The starting design is a 113-residue nanobody modelled against the 2-oxoglutarate carboxylase large subunit from Eubacteriales, or possibly one domain of it. All structures and binding outcomes here are computed predictions, with no experiments behind them.

Target sequence: MTDKTQVGSSIPGAVSKLLVKAGDTVKENQALAVIEAMKMETSIVSRMDGVVDEVLVKEGYTVAAGEMIMTLKQ

Starting design: QVQLQESGGGLVQAGGSLRLSCAASGNTDALNHVGWYRQAPGKEREFVAAIYSRGTTNYADSVKGRFTISRDNAKNTVYLQMNSLKPEDTAVYYCASGFGRYWGQGTQVTVSS

Co-folded model of the target and the binder:
Amino acid sequence: MTDKTQVGSSIPGAVSKLLVKAGDTVKENQALAVIEAMKMETSIVSRMDGVVDEVLVKEGYTVAAGEMIMTLKQ
Amino acid sequence: QVQLQESGGGLVQAGGSLRLSCAASGNTDALNHVGWYRQAPGKEREFVAAIYSRGTTNYADSVKGRFTISRDNAKNTVYLQMNSLKPEDTAVYYCASGFGRYWGQGTQVTVSS
């Protein structure tokens, strides 16, 4: 089973927005970040209810596919 | 300013091991996020592994269980231990830090069958 506490991007792209910060409470399907690639934006959503543990990247960082951008805790 | 220097690449037979080093100099704040990426000829650069400020690690599925990333803060160096190497691991390996602000020049890893 994929670890839902690890939030990553399935596509490469620039982090155009970080919508949450460490300590924020989040719900399943809540948007956590926006990734921009090829003039398209994709929201990265939470797969669980939880709390943001650590935000691992800054806005403007270009993430690779599969690279983790933040962690959650329960 | 941060400068990154990769070392440890080379030619190795399949099943072998190599340890890559990424030595950093300058502003140490850039060491809070260090990642390894690789690019084979004709392919897009892909994520390999990263280590974050609190010690959390992340690995691409293709390398999980074979590669280990670690950091020695006293030496300002991040390591990538690569075990059970396969020909498909052949690539130029780059380290990056500072959330992609700083990149090394790369080190060639060639795995022969």

Residues are numbered sequentially along each chain, not by an antibody scheme. In the binder's CDR2, R54 forms salt bridges with target D53 and E54, S53 hydrogen bonds to target E54, and Y52 rests on target L56. Binder N58 lies against target M68 and hydrogen bonds to the backbone of target G66.

From the framework, Y37 hydrogen bonds to target Y61 and E67, and F47 leans on that same glutamate. H33 in CDR1 touches target Y61, while F99 in CDR3 covers target V57, K58 and Y61.

## Design 1: F99->G

When F99->G is applied, contact with the target should strengthen, and this design becomes the running best. The ring's packing against target V57, K58 and Y61 gives way to a backbone-to-backbone hydrogen bond with target T62, perhaps because glycine lets the loop approach more closely.

Elsewhere, binder T56 gains a hydrogen bond to target E54, while binder Y37, S53 and N58 lose theirs to target Y61, E54 and G66, respectively.

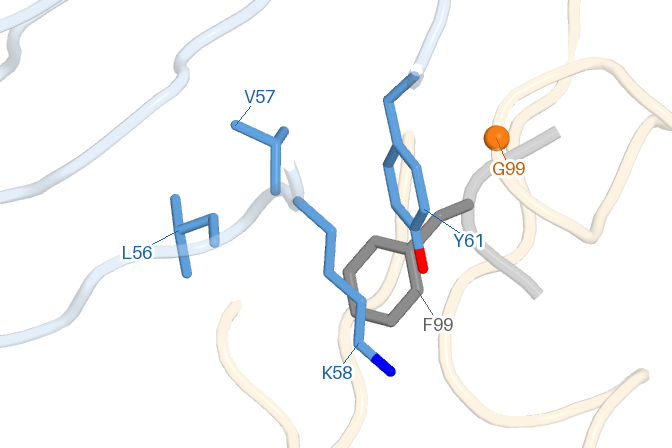
F99->G, with the old side chain in gray, the new residue in orange, and target L56, V57, K58 and Y61 in blue. Throughout, dashed lines are the polar contacts of just the one model drawn; some don't hold up in repeat predictions, and the text doesn't count them.

## Design 2: G99->W

Following G99->W, the binder is predicted to hold the target far less tightly. Tryptophan covers target V57, K58 and Y61 and hydrogen bonds to the backbone of target L56, and binder H33 and Y37 gain hydrogen bonds to target Y61. However, the backbone bond to target T62 goes, as does the packing of binder Y37 on target E67. The added contacts apparently do not make up for this, and G99 stays.

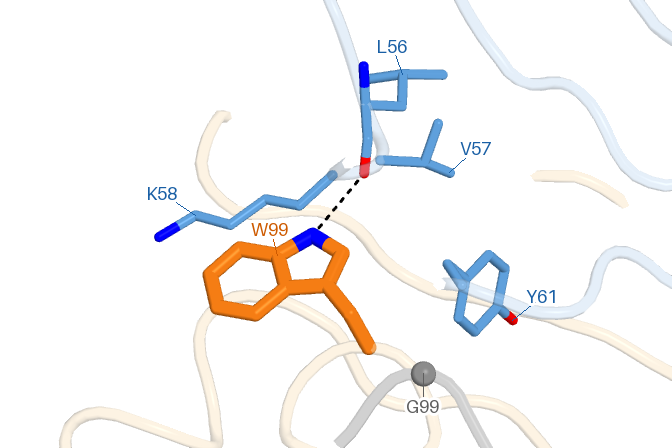
G99->W beside target L56, V57, K58 and Y61.

## Design 3: H33->Q/Y52->A/G99->D

Introduced into the binder, H33->Q/Y52->A/G99->D gives a severely compromised predicted affinity. In the running best, H33 touches target Y61, Y52 rests on target L56 and hydrogen bonds to the backbone of target M68, and G99 bonds to target T62. The variant cannot be placed reliably on the target, and no single mutation can be blamed.

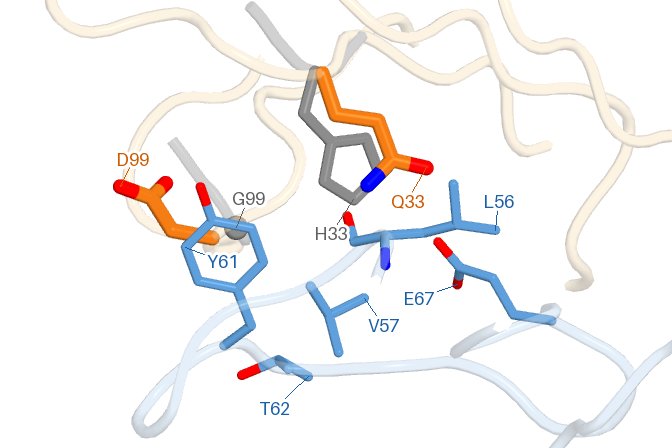
H33->Q and G99->D overlaid on the earlier pose, with target L56, V57, Y61, T62 and E67.

## Design 4: T57->M

With T57->M applied, binding should persist about unchanged. Threonine and methionine both only graze target M68, which suggests that this side chain contributes little to the interface. The mutation is not carried forward.

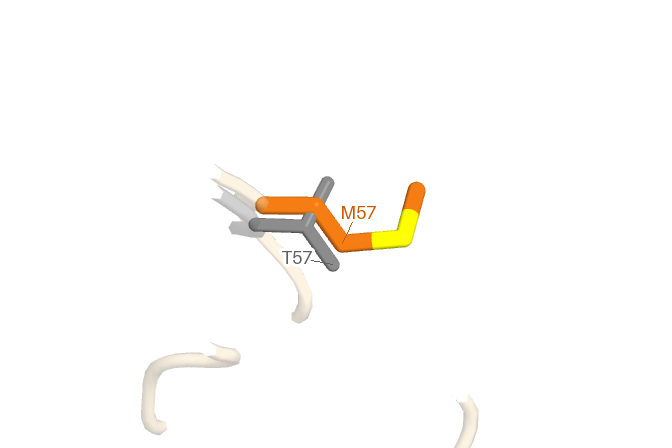
T57->M, with no target residue close enough to be drawn.

## Design 5: R54->W

After R54->W, the design is expected to bind far less tightly. Binder R54 lies along target E54 and forms a salt bridge with it. Tryptophan offers a broad surface but no positive charge for this acidic patch. That is a likely cause, although the variant yields no dependable model of the complex.

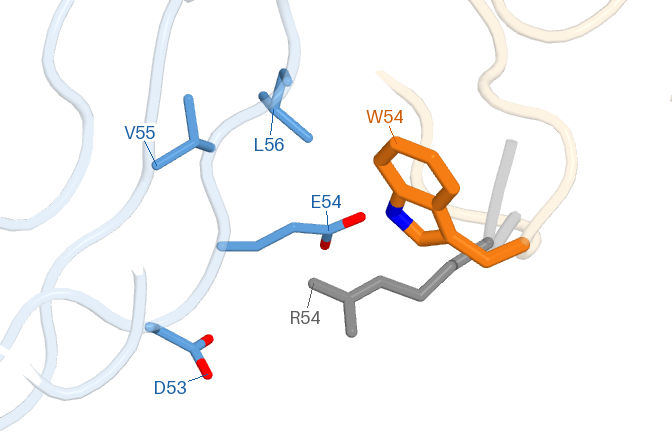
R54->W overlaid on the earlier pose, with target D53, E54, V55 and L56.

## Design 6: Y52->I/T56->N/G99->M

Y52->I/T56->N/G99->M gives a computed affinity far below that of the running best. The replaced residues hydrogen bond to target M68, E54 and T62, respectively, and binder Y52 and T56 also sit against target L56. The variant's position is too uncertain to show what the new residues do, and their effects cannot be separated.

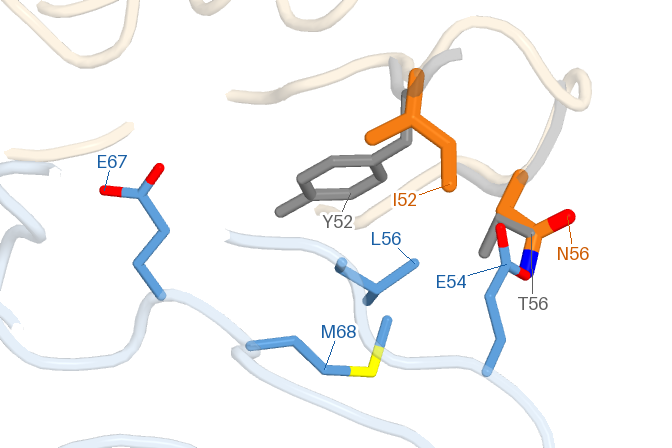
Y52->I and T56->N overlaid on the earlier pose, with target E54, L56, E67 and M68.

## Design 7: R54->L

When R54->L is applied, contact with the target should weaken sharply. Leucine can mimic part of arginine's nonpolar stem but cannot form its salt bridge with target E54, and no reliable binding mode emerges. Since aromatic and aliphatic replacements fare alike, the charge probably matters here.

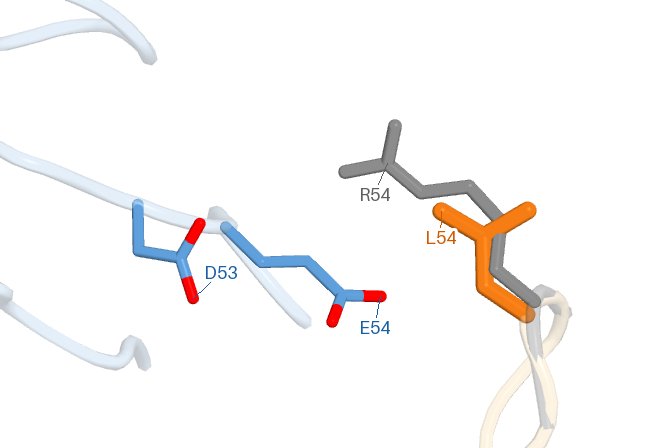
R54->L beside target D53 and E54.

## Design 8: T57->L/N58->D/G99->R

Following T57->L/N58->D/G99->R, predicted binding is far weaker. Beforehand, binder T57 skims target M68, N58 packs against that methionine, and G99 bonds to target T62. Afterwards, the binder has no well-defined placement. An aspartate near target E67 could be repelled, but the combination does not isolate that effect.

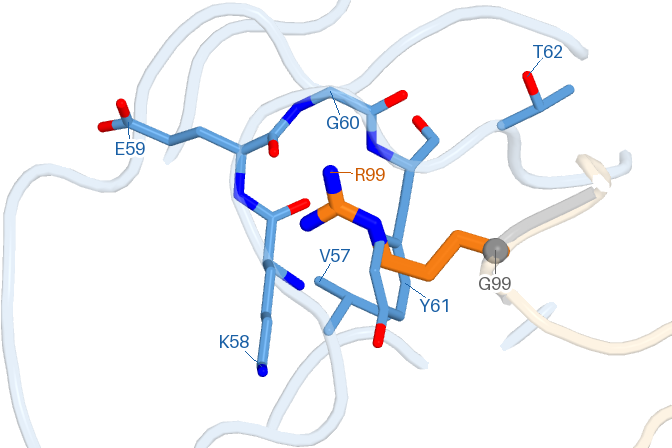
G99->R overlaid on the earlier pose, with target V57, K58, E59, G60, Y61 and T62.

## Design 9: G99->I

Introduced alone, G99->I greatly reduces the modelled affinity. A beta-branched residue restricts the backbone far more than glycine does, and may disfavor the loop shape that reaches target T62. The predicted complex is too uncertain to confirm this.

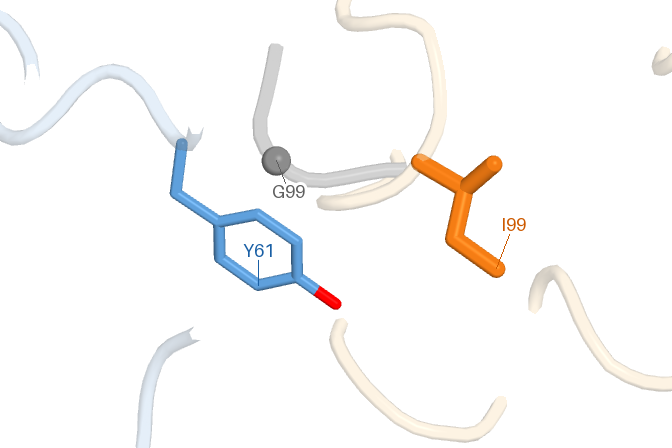
G99->I overlaid on the earlier pose, with target Y61.

## Design 10: G98->K

Once G98->K is applied, binding should weaken. Both glycine and lysine make only marginal contact with target Y61, so the contacts do not explain the decline. The binder keeps G98.

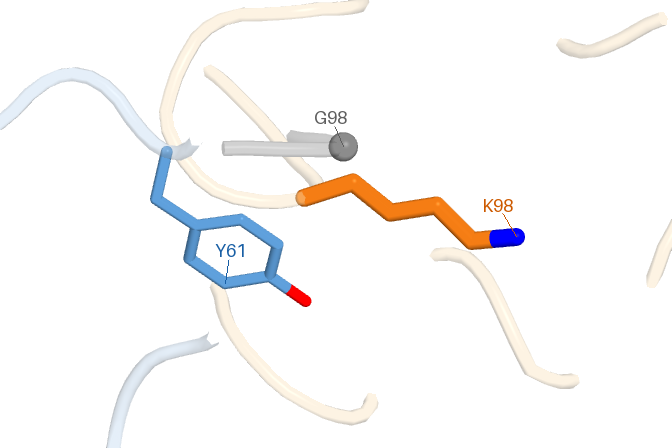
G98->K beside target Y61.

## Design 11: Y52->N

Following Y52->N, the nanobody is expected to bind much less tightly. Tyrosine supplies a nonpolar face for target L56 and a hydrogen bond to the backbone of target M68. Short, polar asparagine is probably a poor partner for the leucine, though there is no trustworthy pose to inspect.

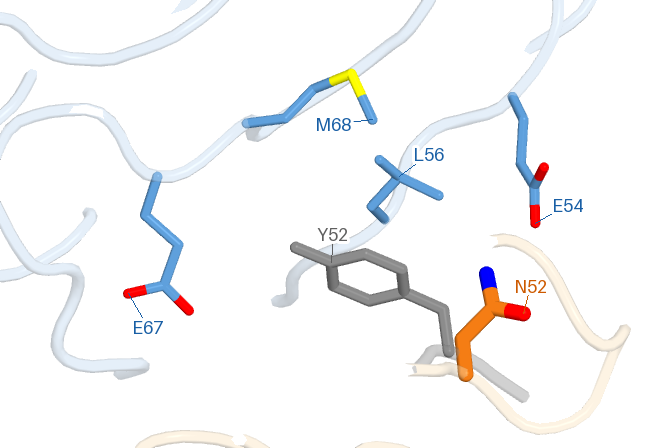
Y52->N overlaid on the earlier pose, with target E54, L56, E67 and M68.

## Design 12: Y52->F

Y52->F leaves the predicted affinity severely compromised, and the binder's placement uncertain. Phenylalanine retains the ring that meets target L56 and lacks only the hydroxyl. This suggests that, with a ring at this position in the running best, the hydrogen bond to the backbone of target M68 is important.

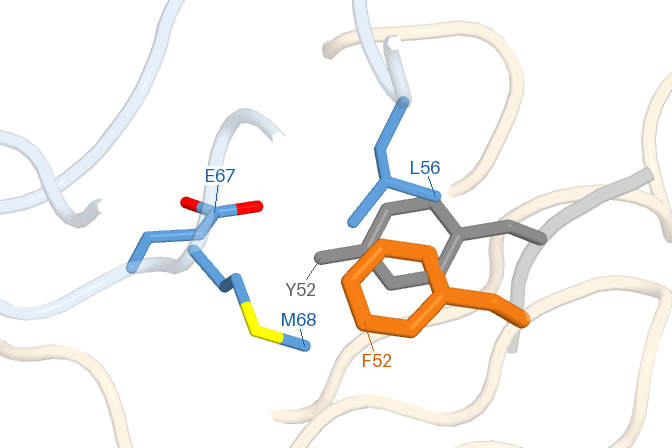
Y52->F beside target L56, E67 and M68.

## Design 13: N58->Y

When N58->Y is applied, contact with the target should weaken greatly. Binder N58 fits against target M68, and a much larger aromatic side chain may crowd that spot. The variant does not dock convincingly, so crowding remains an inference.

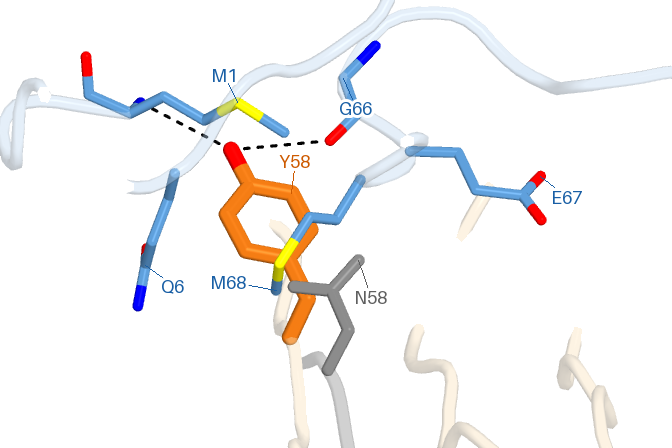
N58->Y beside target M1, Q6, G66, E67 and M68.

## Design 14: G98->L

After G98->L, the design is predicted to bind far less tightly and finds no dependable position on the target. Binder G98 only brushes target Y61, so there is little direct contact to lose. Together with the lysine result, this suggests that CDR3 needs glycine's small size or backbone freedom here.

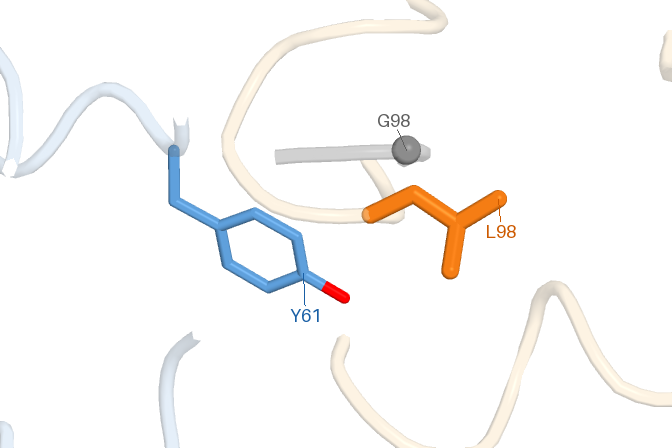
G98->L beside target Y61.

## Design 15: G99->N

Introduced into the binder, G99->N gives a much lower computed affinity. Asparagine touches target Y61, but the backbone hydrogen bond to target T62 disappears. Such limited packing by a polar side chain seems a poor exchange, and design 1 remains the running best.

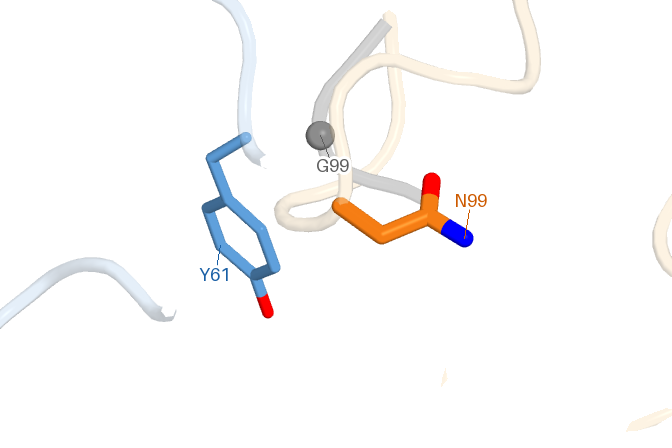
G99->N beside target Y61.

## Design 16: G100->Q

With G100->Q applied, contact with the target should strengthen. Binder G100 has no consistent partner, whereas glutamine reaches target T62 and packs against it. This may reinforce the neighboring backbone bond from binder G99. The design, carrying G99 and Q100, becomes the running best.

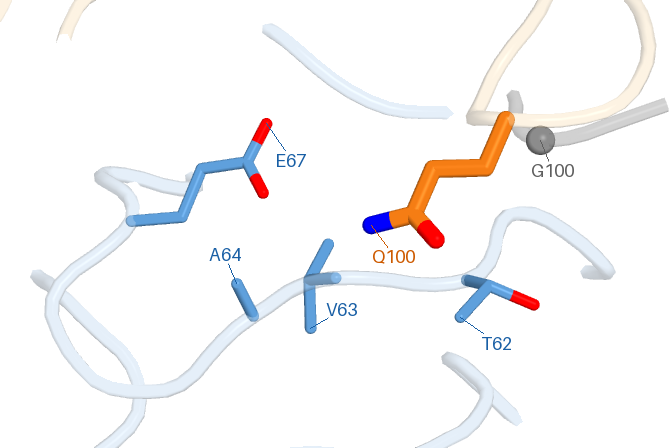
G100->Q beside target T62, V63, A64 and E67.

## Design 17: T56->Y

Following T56->Y, the binder is expected to hold the target less tightly. Threonine's hydrogen bond to target E54 is replaced by one from tyrosine to target D53, and the ring lies against target E54, L56 and T71. Binder F47 gains contact with target A64, and binder R54 recovers a salt bridge to target E54 that is missing from the model of design 16. These mostly added contacts do not explain the decline, and T56 stays.

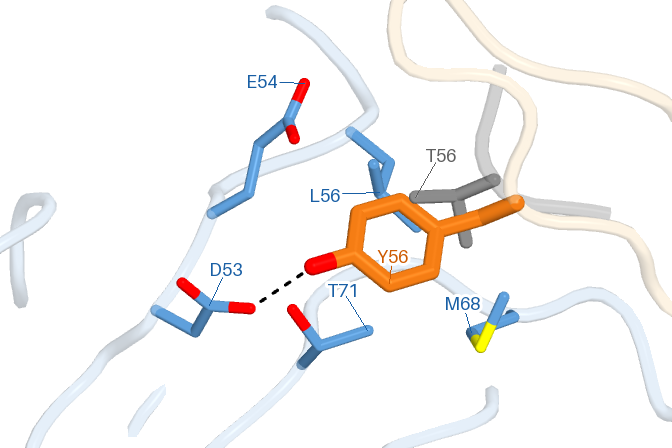
T56->Y beside target D53, E54, L56, M68 and T71.

## Design 18: Y52->V/G99->F/R101->K

Introduced together, Y52->V/G99->F/R101->K gives an improved predicted affinity, and all three mutations are kept. Binder V52 still meets target L56, without tyrosine's hydrogen bond to target M68. Binder F99 gives up the backbone bond to target T62 and spreads over target L56, V57, Y61, V63 and E67. Binder K101, like the arginine before it, makes no lasting contact.

Elsewhere, binder R54 regains its salt bridge with target E54, binder T56 packs against target M68, and the backbone of binder T57 hydrogen bonds to target Q6. Binder Q100 no longer rests on target T62.

F99 now occupies a broader, largely nonpolar patch than it does in the starting design. Since binder positions 52 and 99 both reach target L56, the smaller valine may make room for the ring, but no variant tests this on its own.

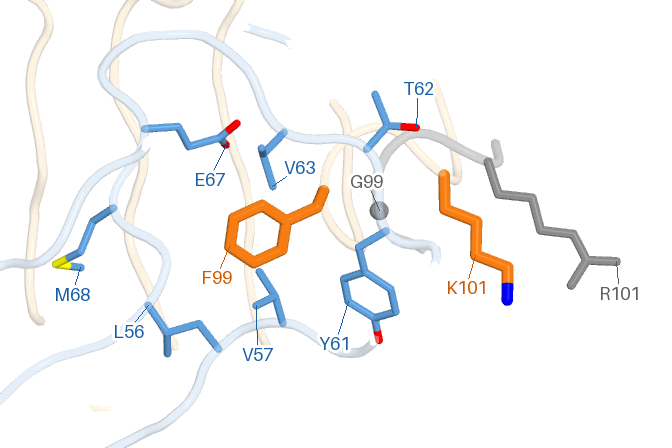
G99->F and R101->K with target L56, V57, Y61, T62, V63, E67 and M68.

## The overall best

Design 18 is the overall best: QVQLQESGGGLVQAGGSLRLSCAASGNTDALNHVGWYRQAPGKEREFVAAIVSRGTTNYADSVKGRFTISRDNAKNTVYLQMNSLKPEDTAVYYCASGFQKYWGQGTQVTVSS

It differs from the start by Y52->V/G100->Q/R101->K, with position 99 back at phenylalanine. Its predicted binding is far better than that of the starting design, and its interface is modelled with moderate confidence.

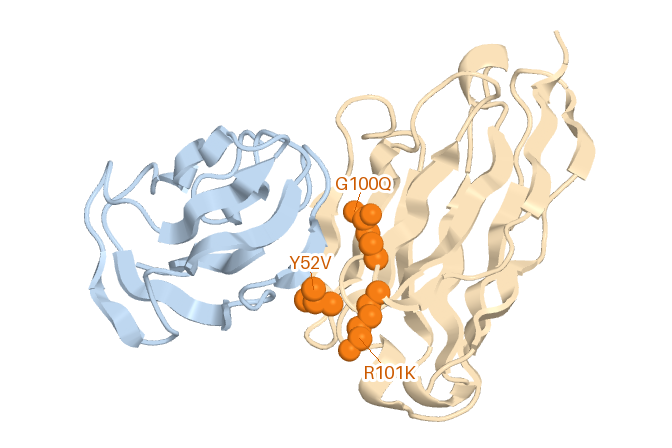
The whole final complex, with the target in pale blue, the binder in pale orange, and the side chains that differ from the start as orange spheres.

## What this target wants

The predictions favor a positive charge facing target D53 and E54, supplied by binder R54, next to nonpolar cover for target L56, V57, Y61 and V63. In the best design, that cover comes from a compact V52 and an aromatic F99. These positions are best chosen together: with glycine at 99, every tested replacement of binder Y52 fares much worse. Binder Q100 helps alongside G99, but its value in the final design is untested, as is that of K101 alone.

Around target G66, E67 and M68, the favored arrangement mixes hydrogen bonds with packing. Binder H33 and Y37 bond to the glutamate, the small amide of binder N58 bonds to the target backbone, and binder F47 and T56 lie against the loop.

The predictions argue against uncharged, hydrophobic replacements for binder R54, tyrosine at binder 56 or 58, and large side chains at binder 98. With binder Y52 in place, they also disfavor tryptophan, isoleucine and asparagine at 99. Extra contacts alone are no sign of better predicted binding.